# Tuning an antibody Fv against a NIPSNAP family protein

The chemical problem at this site is that greasy and polar groups sit side by side. The target, a NIPSNAP family containing protein (possibly just one domain of it), presents strands and neighbouring helices where exposed hydrophobic side chains mix with charges and backbone groups. A binder has to cover the nonpolar surface without stranding the polar groups beside it.

Target sequence: MKTIQLRTYTIVDGEFDAFLEWWKEWMPRVRAAAGFGIEFAYAVRESNQFVWAVSIEGDEAAFLELESTYMASEGRAEAFAGVPQRVAVSKVGFVEALA

Starting Fv: VH: QVQLVQSGAEVKKPGASVKLSCKASGFTFTSSNISWVRQAPGQGLEWMGEISTDEDAANYAQKFQGRVTITADTSTSTAYMELSSLRSEDTAVYYCARVDHIVTVIGGISIYSYIDSWGQGTLVTVSS VL: DIQMTQSPSSLSASVGDKVTITCHASQGISDDLAWYQQKPGKAPKPLIYAASNLASGVPSRFSGGGSGADYTLTISSLQPEDFATYYCQQGYNDAYTFGQGTKVEIK

Computed backbone of the complex, before any changes:
């Protein structure tokens, strides 16, 4: 069983390229080290949006528990150390993959 | 059981600041956004802003930009709202609220936002 | 900002009446509309999300409809506990807004 969370960000005006550089440097390996997979990641430049999805093998309760551990992890803290806030709004929800 | 428990009533003088707290329990704090909504006596609901707790990202209504600061502490599952330069018009009940995002596939993928749980409210009175 | 205008601002009705409240958005909001019920001295509670879906525990006499910029809340047979103020709220953009409210009073 795979649980997938869709993540939709609006990025702070003028911060898009810096956000992408930081995301590419940190998120794939920090998420993987925490036990998440990344299903896809898309930059939507015309609207300053970044849309991506993370996953685990397990149910929604297992996902939320692992996410709670990840949010308190040293790896996440290191990734965000000294990083200015570049995400203006985050909207997340669980989805089902059909393809 | 989802709960949002807010700090107690405040009485402030014009020009002061107030910082309210909202302690969350019964859900994964970083899986939801926390909004702040106020209601002046006899008036309607007014959205002030919200924090995306997973990204520590605050977004404010234009009316409050520059006077409001919304923060969260994930280690204590607590959101905060600070409003500065208080005026008598800021007398209101202030609610924190959990925003849920519902993903549907009707006509494509859509993300809808609604407030599924509200705190008990905190009365802030601004008077000289 | 997307402005939300409710109609009527108040109404008087009897138990058993059908009540319809409308909410107009200043632009299309793609069904990203919620309805809340508030009684005096209490926090609001959710009724409808995504224009037409009942929130958990909400009686089936409540229904939501509409699309684009125009939405409705209907109470098919008003009950004593339904006398309250009702608010719509758009969530379409990143800056949510509420309608001004509709007070439903006992006649």
């Amino acid at each position: 069983m795979k649980t997938i969370q869709l993540r939709t960000y609006t990025i702070v005006d003028g911060e898009f390229d810096a956000f992408l550089e930081w995301w590419k440097e940190w998120m794939p390996r920090v998420r993987a080290a925490a036990g998440f997979g990344i299903e896809f990641a898309y930059a939507v430049r015309e609207s300053n949006q970044f849309v991506w999805a993370v996953s685990i093998e397990g149910d929604e309760a297992a996902f939320l528990e692992l996410e709670s551990t990840y949010m308190a992890s040293e790896g996440r803290a290191e990734a965000f150390a000294g990083v200015p806030q570049r995400v203006a709004v985050s909207k997340v929800g669980f989805v089902e993959a059909l393809a | 059981q989802v709960q949002l428990v807010q700090s107690g009533a405040e009485v402030k003088k014009p020009g002061a600041s107030v910082k309210l707290s909202c302690k969350a329990s019964g859900f994964t704090f970083t899986s939801s956004n926390i909004s702040w909504v106020r209601q002046a006596p006899g008036q309607g609901l007014e959205w002030m802003g919200e924090i995306s707790t997973d990204e520590d990202a605050a977004n404010y209504a234009q009316k409050f930009q520059g006077r409001v600061t919304i923060t969260a502490d994930t280690s204590t599952s607590t959101a905060y709202m600070e409003l500065s330069s208080l005026r008598s018009e800021d007398t209101a009940v202030y609610y924190c609220a959990r925003v849920d995002h519902i993903v549907t596939v009707i006509g494509g993928i859509s993300i809808y936002s609604y407030i599924d749980s509200w705190g008990q409210g905190t009365l802030v009175t601004v008077s000289s | 900002d997307i402005q939300m205008t409710q109609s009527p601002s108040s109404l008087s009705a009897s138990v058993g009446d059908k009540v319809t409240i409308t909410c107009h958005a200043s632009q299309g909001i793609s069904d990203d509309l919620a309805w809340y019920q508030q009684k005096p001295g209490k926090a609001p509670k959710p009724l409808i999300y995504a224009a037409s879906n009942l929130a958990s525990g909400v009686p089936s006499r409540f229904s939501g409809g509409g699309s684009g910029a125009d939405y409705t809340l209907t109470i098919s047979s008003l009950q004593p506990e339904d006398f309250a103020t009702y608010y719509c709220q758009q969530g379409y953009n990143d800056a949510y807004t509420f309608g001004q409210g509709t007070k439903v009073e006992i006649k």

Numbering runs sequentially along each chain and follows no antibody scheme. Binder residues are labelled heavy or light. All structures and outcomes here are a model's computed predictions, with nothing measured.

At the start, CDR-H1 touches the target helix carrying L64 and M71. CDR-H2 makes polar contacts with target R7, Y9, R76, Q85 and S90, CDR-H3 lies against target L6, K91, G93 and V95, and CDR-L3 meets target T10, V89 and K91. Each round mutates the current lead, initially this Fv, and is compared with it.

## Round 1: heavy D54E

With heavy D54E, predicted affinity is about the same. The CDR-H2 aspartate forms a salt bridge with target R7 and hydrogen bonds with S90 and, through backbone, R76. The longer glutamate keeps the R7 and R76 links and reaches target R31 and M71, but loses S90 and comes close to the like charge of E67. Gains and costs seem to cancel, and the starting Fv remains the current lead.

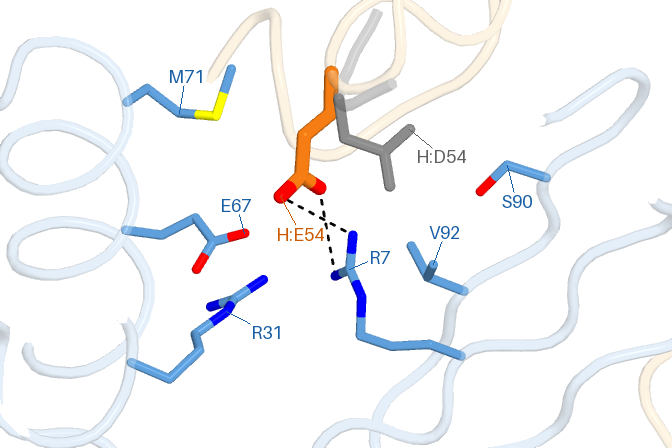
Heavy D54E beside target R7, R31, E67, M71, S90 and V92, with the old side chain in gray, the new one in orange and target residues in blue. Only one of the repeated predictions is pictured each time, with dashes for its possible hydrogen bonds; some don't hold up in repeat predictions, and the text doesn't count them.

## Round 2: heavy T28F

Heavy T28F is predicted to bind better. Threonine at this CDR-H1 position touches only target L64, whereas phenylalanine lies across L64, E65 and S68. A broad ring probably covers this helix face more fully, including the aliphatic parts of its polar side chains. The mutation joins the current lead.

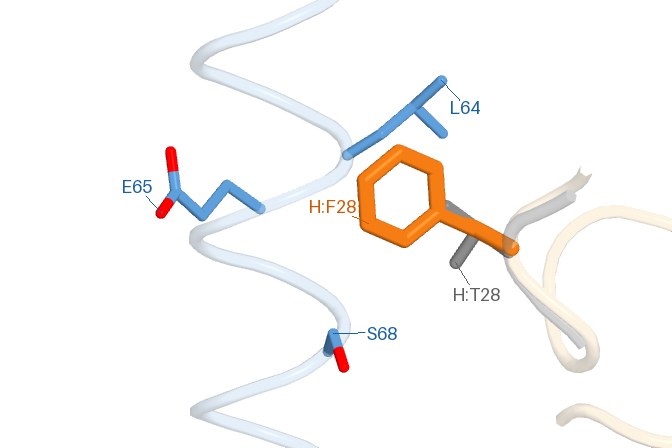
Heavy T28F with target L64, E65 and S68.

## Round 3: heavy N33G/V103E

Predicted affinity falls sharply with heavy N33G/V103E. In the current lead, heavy N33 in CDR-H1 hydrogen-bonds to the backbone of target S90, and heavy V103 in CDR-H3 rests against target G93 and V95. The mutant cannot be placed reliably, so its contacts are unknown. Glycine removes the hydrogen-bonding side chain and glutamate brings charge to a nonpolar patch; either could be responsible. Both are dropped.

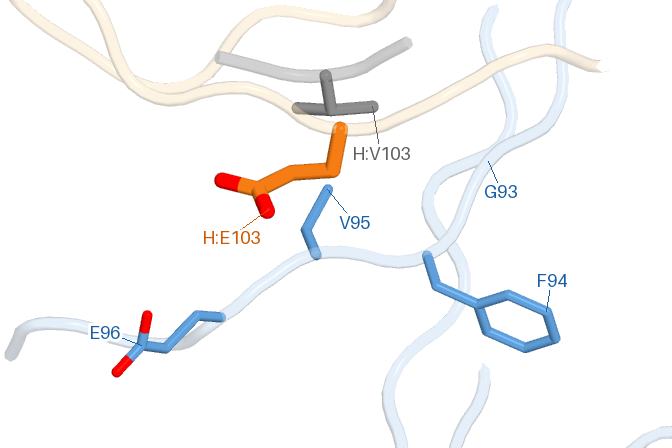
Heavy V103E with target G93, F94, V95 and E96.

## Round 4: heavy S52Q

Heavy S52Q is far less likely to bind, by the model. This CDR-H2 serine sits against target S90 and hydrogen-bonds to its backbone. With glutamine, no dependable binding arrangement emerges. An amide can also hydrogen-bond, so my guess is that the longer side chain has no room this close to the strand. Serine stays.

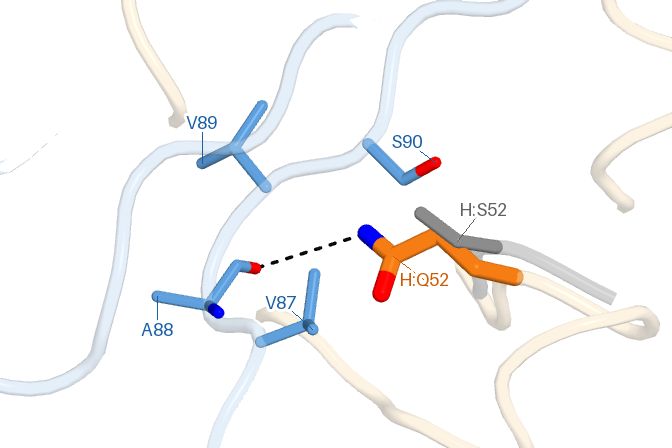
Heavy S52Q with target V87, A88, V89 and S90.

## Round 5: heavy F28Y/N59R

Heavy F28Y/N59R leaves predicted affinity essentially unchanged. Tyrosine covers target L64, E65 and S68 just as phenylalanine does. In CDR-H2, arginine keeps the asparagine's contact with target V89 but brings positive charge near K91. Elsewhere, heavy I111 leaves target L6 and light D94 loses its hydrogen bond to target T10. Either ring appears to fit the helix, although opposing effects could be hidden within the pair. Neither mutation is kept.

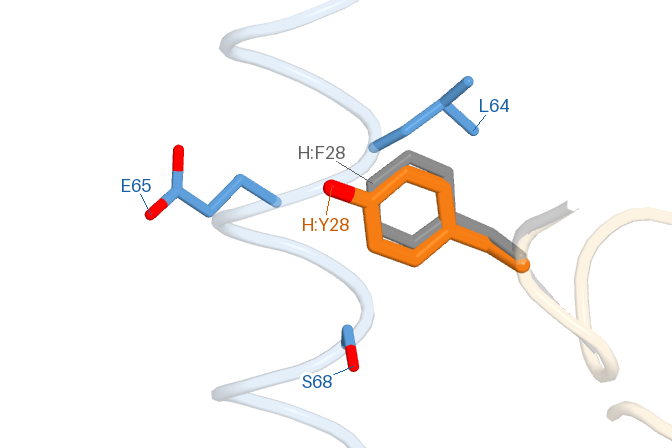
Heavy F28Y with target L64, E65 and S68.

## Round 6: heavy N33Q/light G91L

Combining heavy N33Q with light G91L makes predicted affinity decrease steeply. Beforehand, heavy N33 bonds to the target S90 backbone, while light G91 in CDR-L3 only grazes target K91. The model finds no trustworthy placement for the mutant. A longer amide might miss its backbone partner, or leucine might crowd a spot that suits glycine. This pair cannot separate those explanations, and the current lead stands.

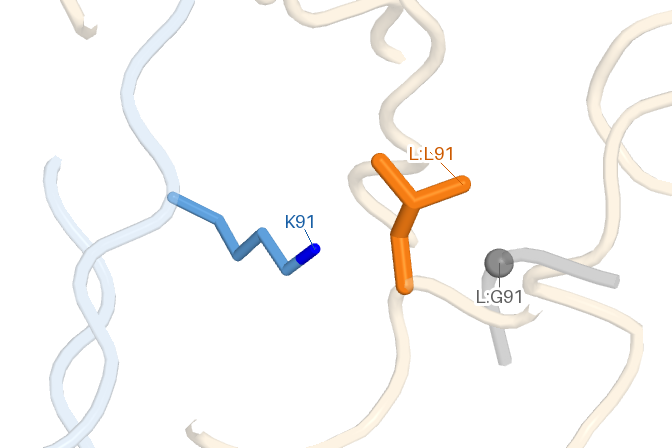
Light G91L with target K91.

## Round 7: heavy F28R

Heavy F28R is predicted to bind worse. It replaces the ring lying on target L64, E65 and S68, and the resulting complex is too uncertain to read contacts from. Nearby E65 might look like an invitation for a positive charge, but a flexible, strongly hydrated arginine probably substitutes poorly for a flat nonpolar surface. Phenylalanine stays.

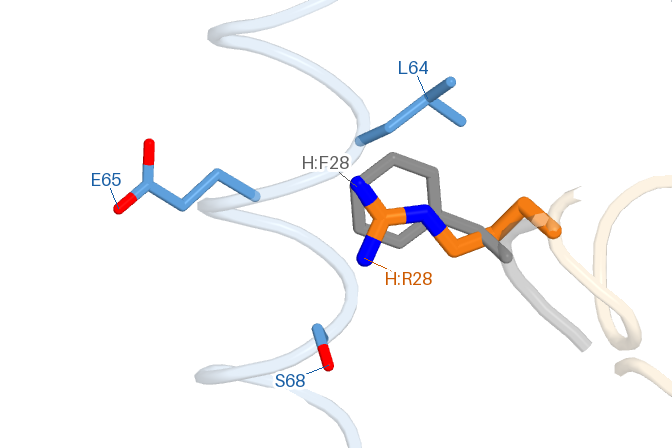
Heavy F28R with target L64, E65 and S68.

## Round 8: heavy D56Y

By the model, heavy D56Y is about as likely to bind as the current lead. The backbone hydrogen bond from this CDR-H2 position to target Q85 survives, and tyrosine adds contact with target M71. Heavy D54 also meets M71 but approaches the negative target E67, and both it and heavy S52 lose their hold on target S90. The loop seems to trade one set of contacts for another, and the mutation is not adopted.

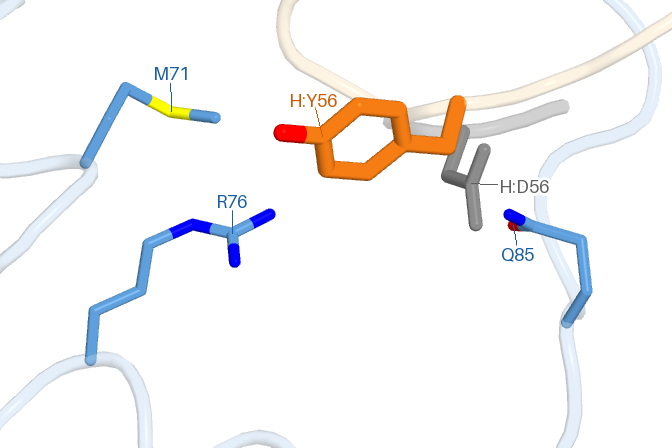
Heavy D56Y with target M71, R76 and Q85.

## Round 9: heavy N59W

Predicted affinity rises with heavy N59W. Both side chains touch target V89, but an indole offers the valine much more nonpolar surface than a small amide does. Heavy S52 and D54 again let go of target S90, with D54 now near target M71 and E67. The same changes accompany no gain in round 8, so better burial of V89 is the likelier explanation. Heavy W59 is carried forward.

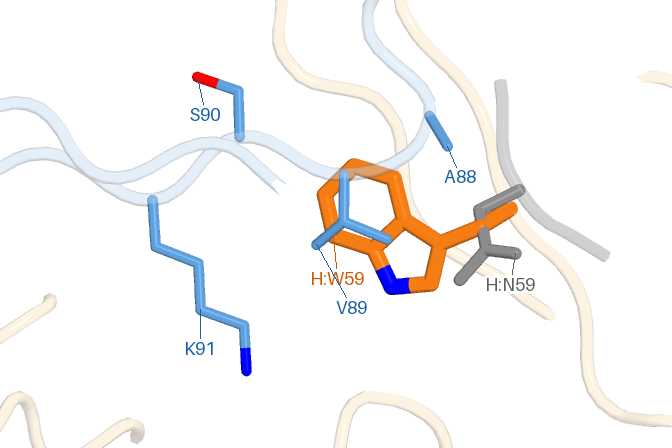
Heavy N59W with target A88, V89, S90 and K91.

## Round 10: heavy I111V

Heavy I111V makes no real difference to predicted affinity. In the current lead, this CDR-H3 isoleucine leans on target T8 and K91; valine, one carbon smaller, only brushes them. That suggests snug contact here contributes little. Isoleucine is retained.

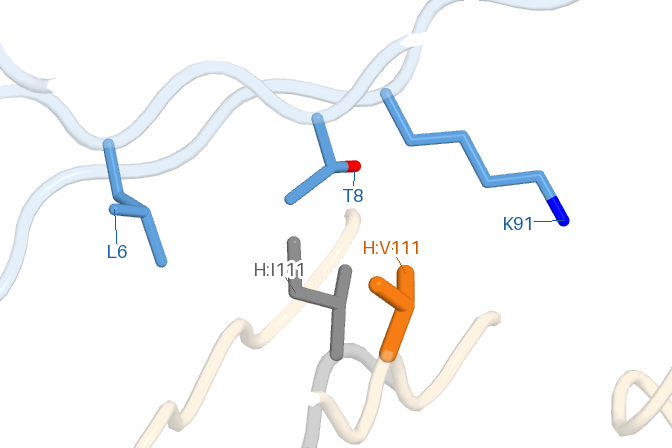
Heavy I111V with target L6, T8 and K91.

## Round 11: light D94A

With light D94A, the Fv is less likely to bind, by the model. Alanine keeps this CDR-L3 position's contact with target V89 but cannot form the salt bridge to K91. CDR-H2 adjusts too: heavy A57 and A58 pick up target Q85 and heavy W59 reaches target A88, while heavy E55 and D56 lose their backbone bonds to Q85 and E55 leaves target S90. The simplest inference is that the lysine needs its countercharge. Aspartate stays.

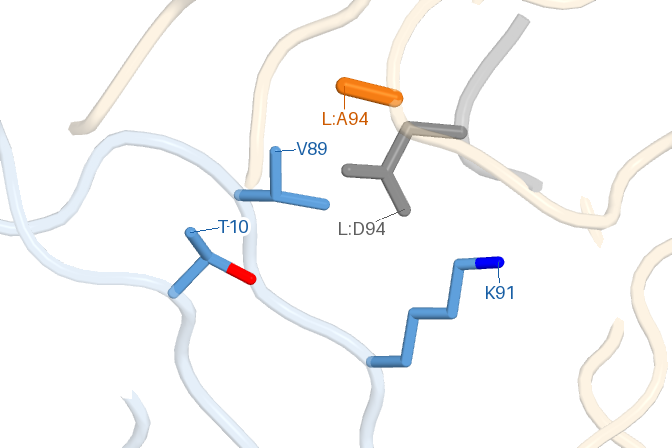
Light D94A with target T10, V89 and K91.

## Round 12: heavy F28P/W59N

Heavy F28P/W59N is predicted to bind much worse. Proline reaches only target L64, giving up E65 and S68, and asparagine returns a small polar group to target V89. Heavy V103 also loses target L6 and G93, and heavy I111 loses target T8, although light G91 gains a backbone hydrogen bond to target K91. The result fits the removal of rings that each helped when introduced alone, but their shares of the loss are unknown. The current lead is unchanged.

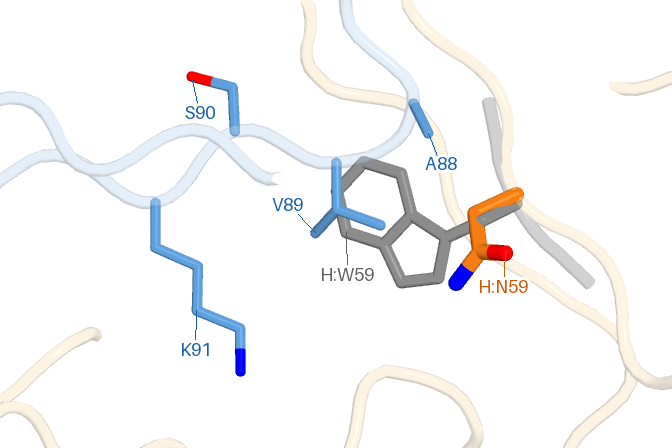
Heavy W59N with target A88, V89, S90 and K91.

## Round 13: heavy H101Y/V103F

For heavy H101Y/V103F, both in CDR-H3, predicted affinity increases. Tyrosine takes over the histidine's contact with target K91, while heavy I111 loses touch with that lysine. Phenylalanine keeps the valine's contacts with target L6, G93 and V95 and extends to V92. Glycine leaves room for a ring to settle on a strand, and tyrosine can lie along a lysine's hydrocarbon stem, so either mutation could supply the gain. Both enter the current lead.

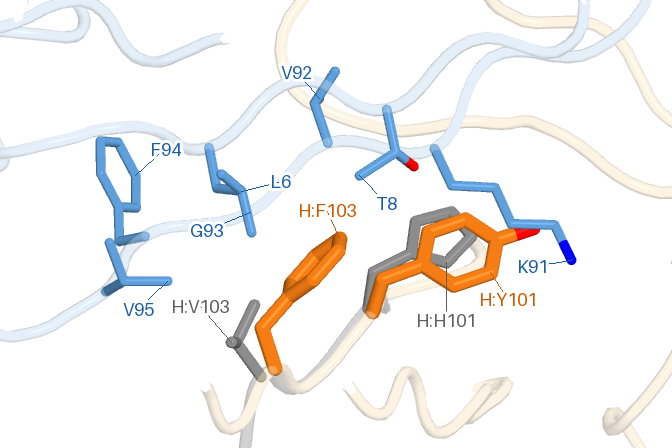
Heavy V103F and H101Y with target L6, T8, K91, V92, G93, F94 and V95.

## Round 14: heavy D56L

Predicted affinity holds steady with heavy D56L. The backbone hydrogen bond to target Q85 persists, and neighbouring heavy A57 gains contact with target A88. Aspartate, tyrosine and leucine all fare similarly here, as one might expect if the position works mainly through its backbone. The current lead keeps aspartate.

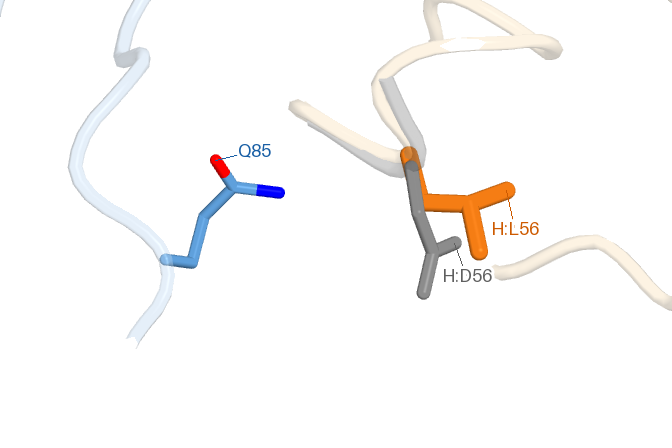
Heavy D56L with target Q85.

## Round 15: heavy E55L/I106V

The heavy E55L/I106V variant is predicted to bind better. In CDR-H2, glutamate has a salt bridge to target R7, a hydrogen bond to Y9 and contact with S90. Leucine gives these up and nestles among target Y9, F80 and V87, preserving the backbone bond to Q85. In CDR-H3, neither isoleucine nor valine at heavy 106 touches the target consistently.

Burying a carboxylate costs hydration, so leucine may suit this greasy pocket better, particularly with heavy D54 still paired to R7. That points toward E55L, but neither mutation is tested alone. Both are carried forward.

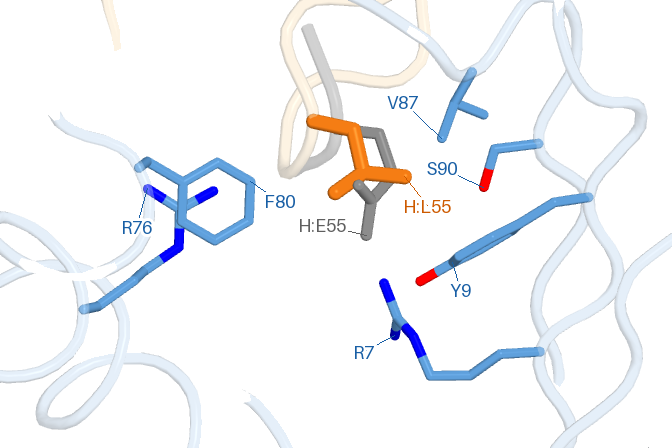
Heavy E55L with target R7, Y9, R76, F80, V87 and S90.

## Round 16: heavy D54E

In this new background, heavy D54E is predicted to bind about as well as the current lead. Both acids pair with target R7, touch M71, make the backbone bond with R76 and sit near E67. Glutamate adds a salt bridge to target R31, yet the contacts do not explain why this brings no benefit. Aspartate stays.

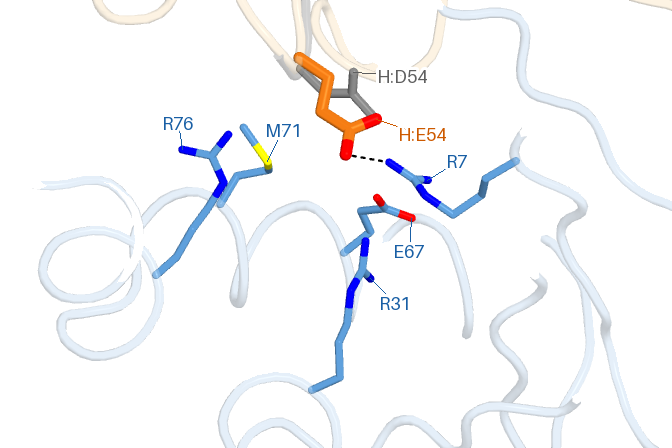
Heavy D54E with target R7, R31, E67, M71 and R76.

## What the predictions favor

The best design overall comes from round 15 and carries heavy T28F/E55L/N59W/H101Y/V103F/I106V. Its modelled interface is confident, and it is predicted to bind far better than the starting Fv.

Final Fv: VH: QVQLVQSGAEVKKPGASVKLSCKASGFFFTSSNISWVRQAPGQGLEWMGEISTDLDAAWYAQKFQGRVTITADTSTSTAYMELSSLRSEDTAVYYCARVDYIFTVVGGISIYSYIDSWGQGTLVTVSS VL: DIQMTQSPSSLSASVGDKVTITCHASQGISDDLAWYQQKPGKAPKPLIYAASNLASGVPSRFSGGGSGADYTLTISSLQPEDFATYYCQQGYNDAYTFGQGTKVEIK

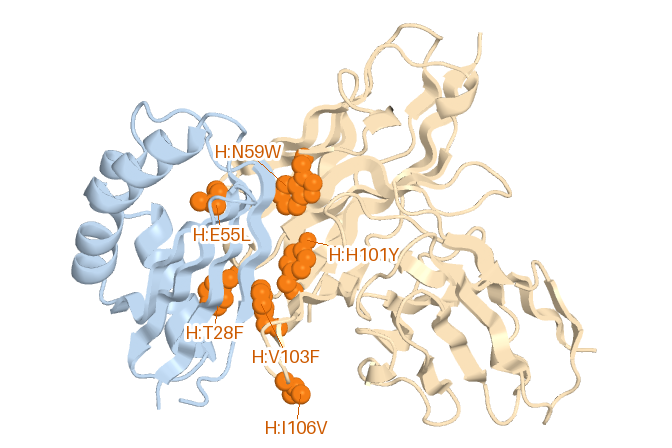
The whole final complex, with the target in pale blue, the binder in pale orange and side chains that differ from the start as orange spheres.

The predictions favor broad nonpolar side chains on this target's exposed patches. The clearest cases are phenylalanine at heavy 28, over target L64, E65 and S68, and tryptophan at heavy 59, on target V89. With support only from paired mutations, they also favor leucine at heavy 55 among target Y9, F80 and V87, tyrosine at heavy 101 along target K91, and phenylalanine at heavy 103 over target L6, T8, V92, G93 and V95.

Certain polar contacts appear worth preserving: the light D94 salt bridge to target K91, an acid of either length at heavy 54 facing target R7, and probably the heavy N33 bond to the target S90 backbone. Heavy 56 tolerates varied side chains, and heavy 111 tolerates trimming to valine.

The predictions argue against arginine at heavy 28, glutamine in place of the small heavy S52, and alanine at light 94. Altering heavy N33, charging heavy 103, enlarging light G91 and putting proline at heavy 28 also look risky, though each is seen only alongside another mutation.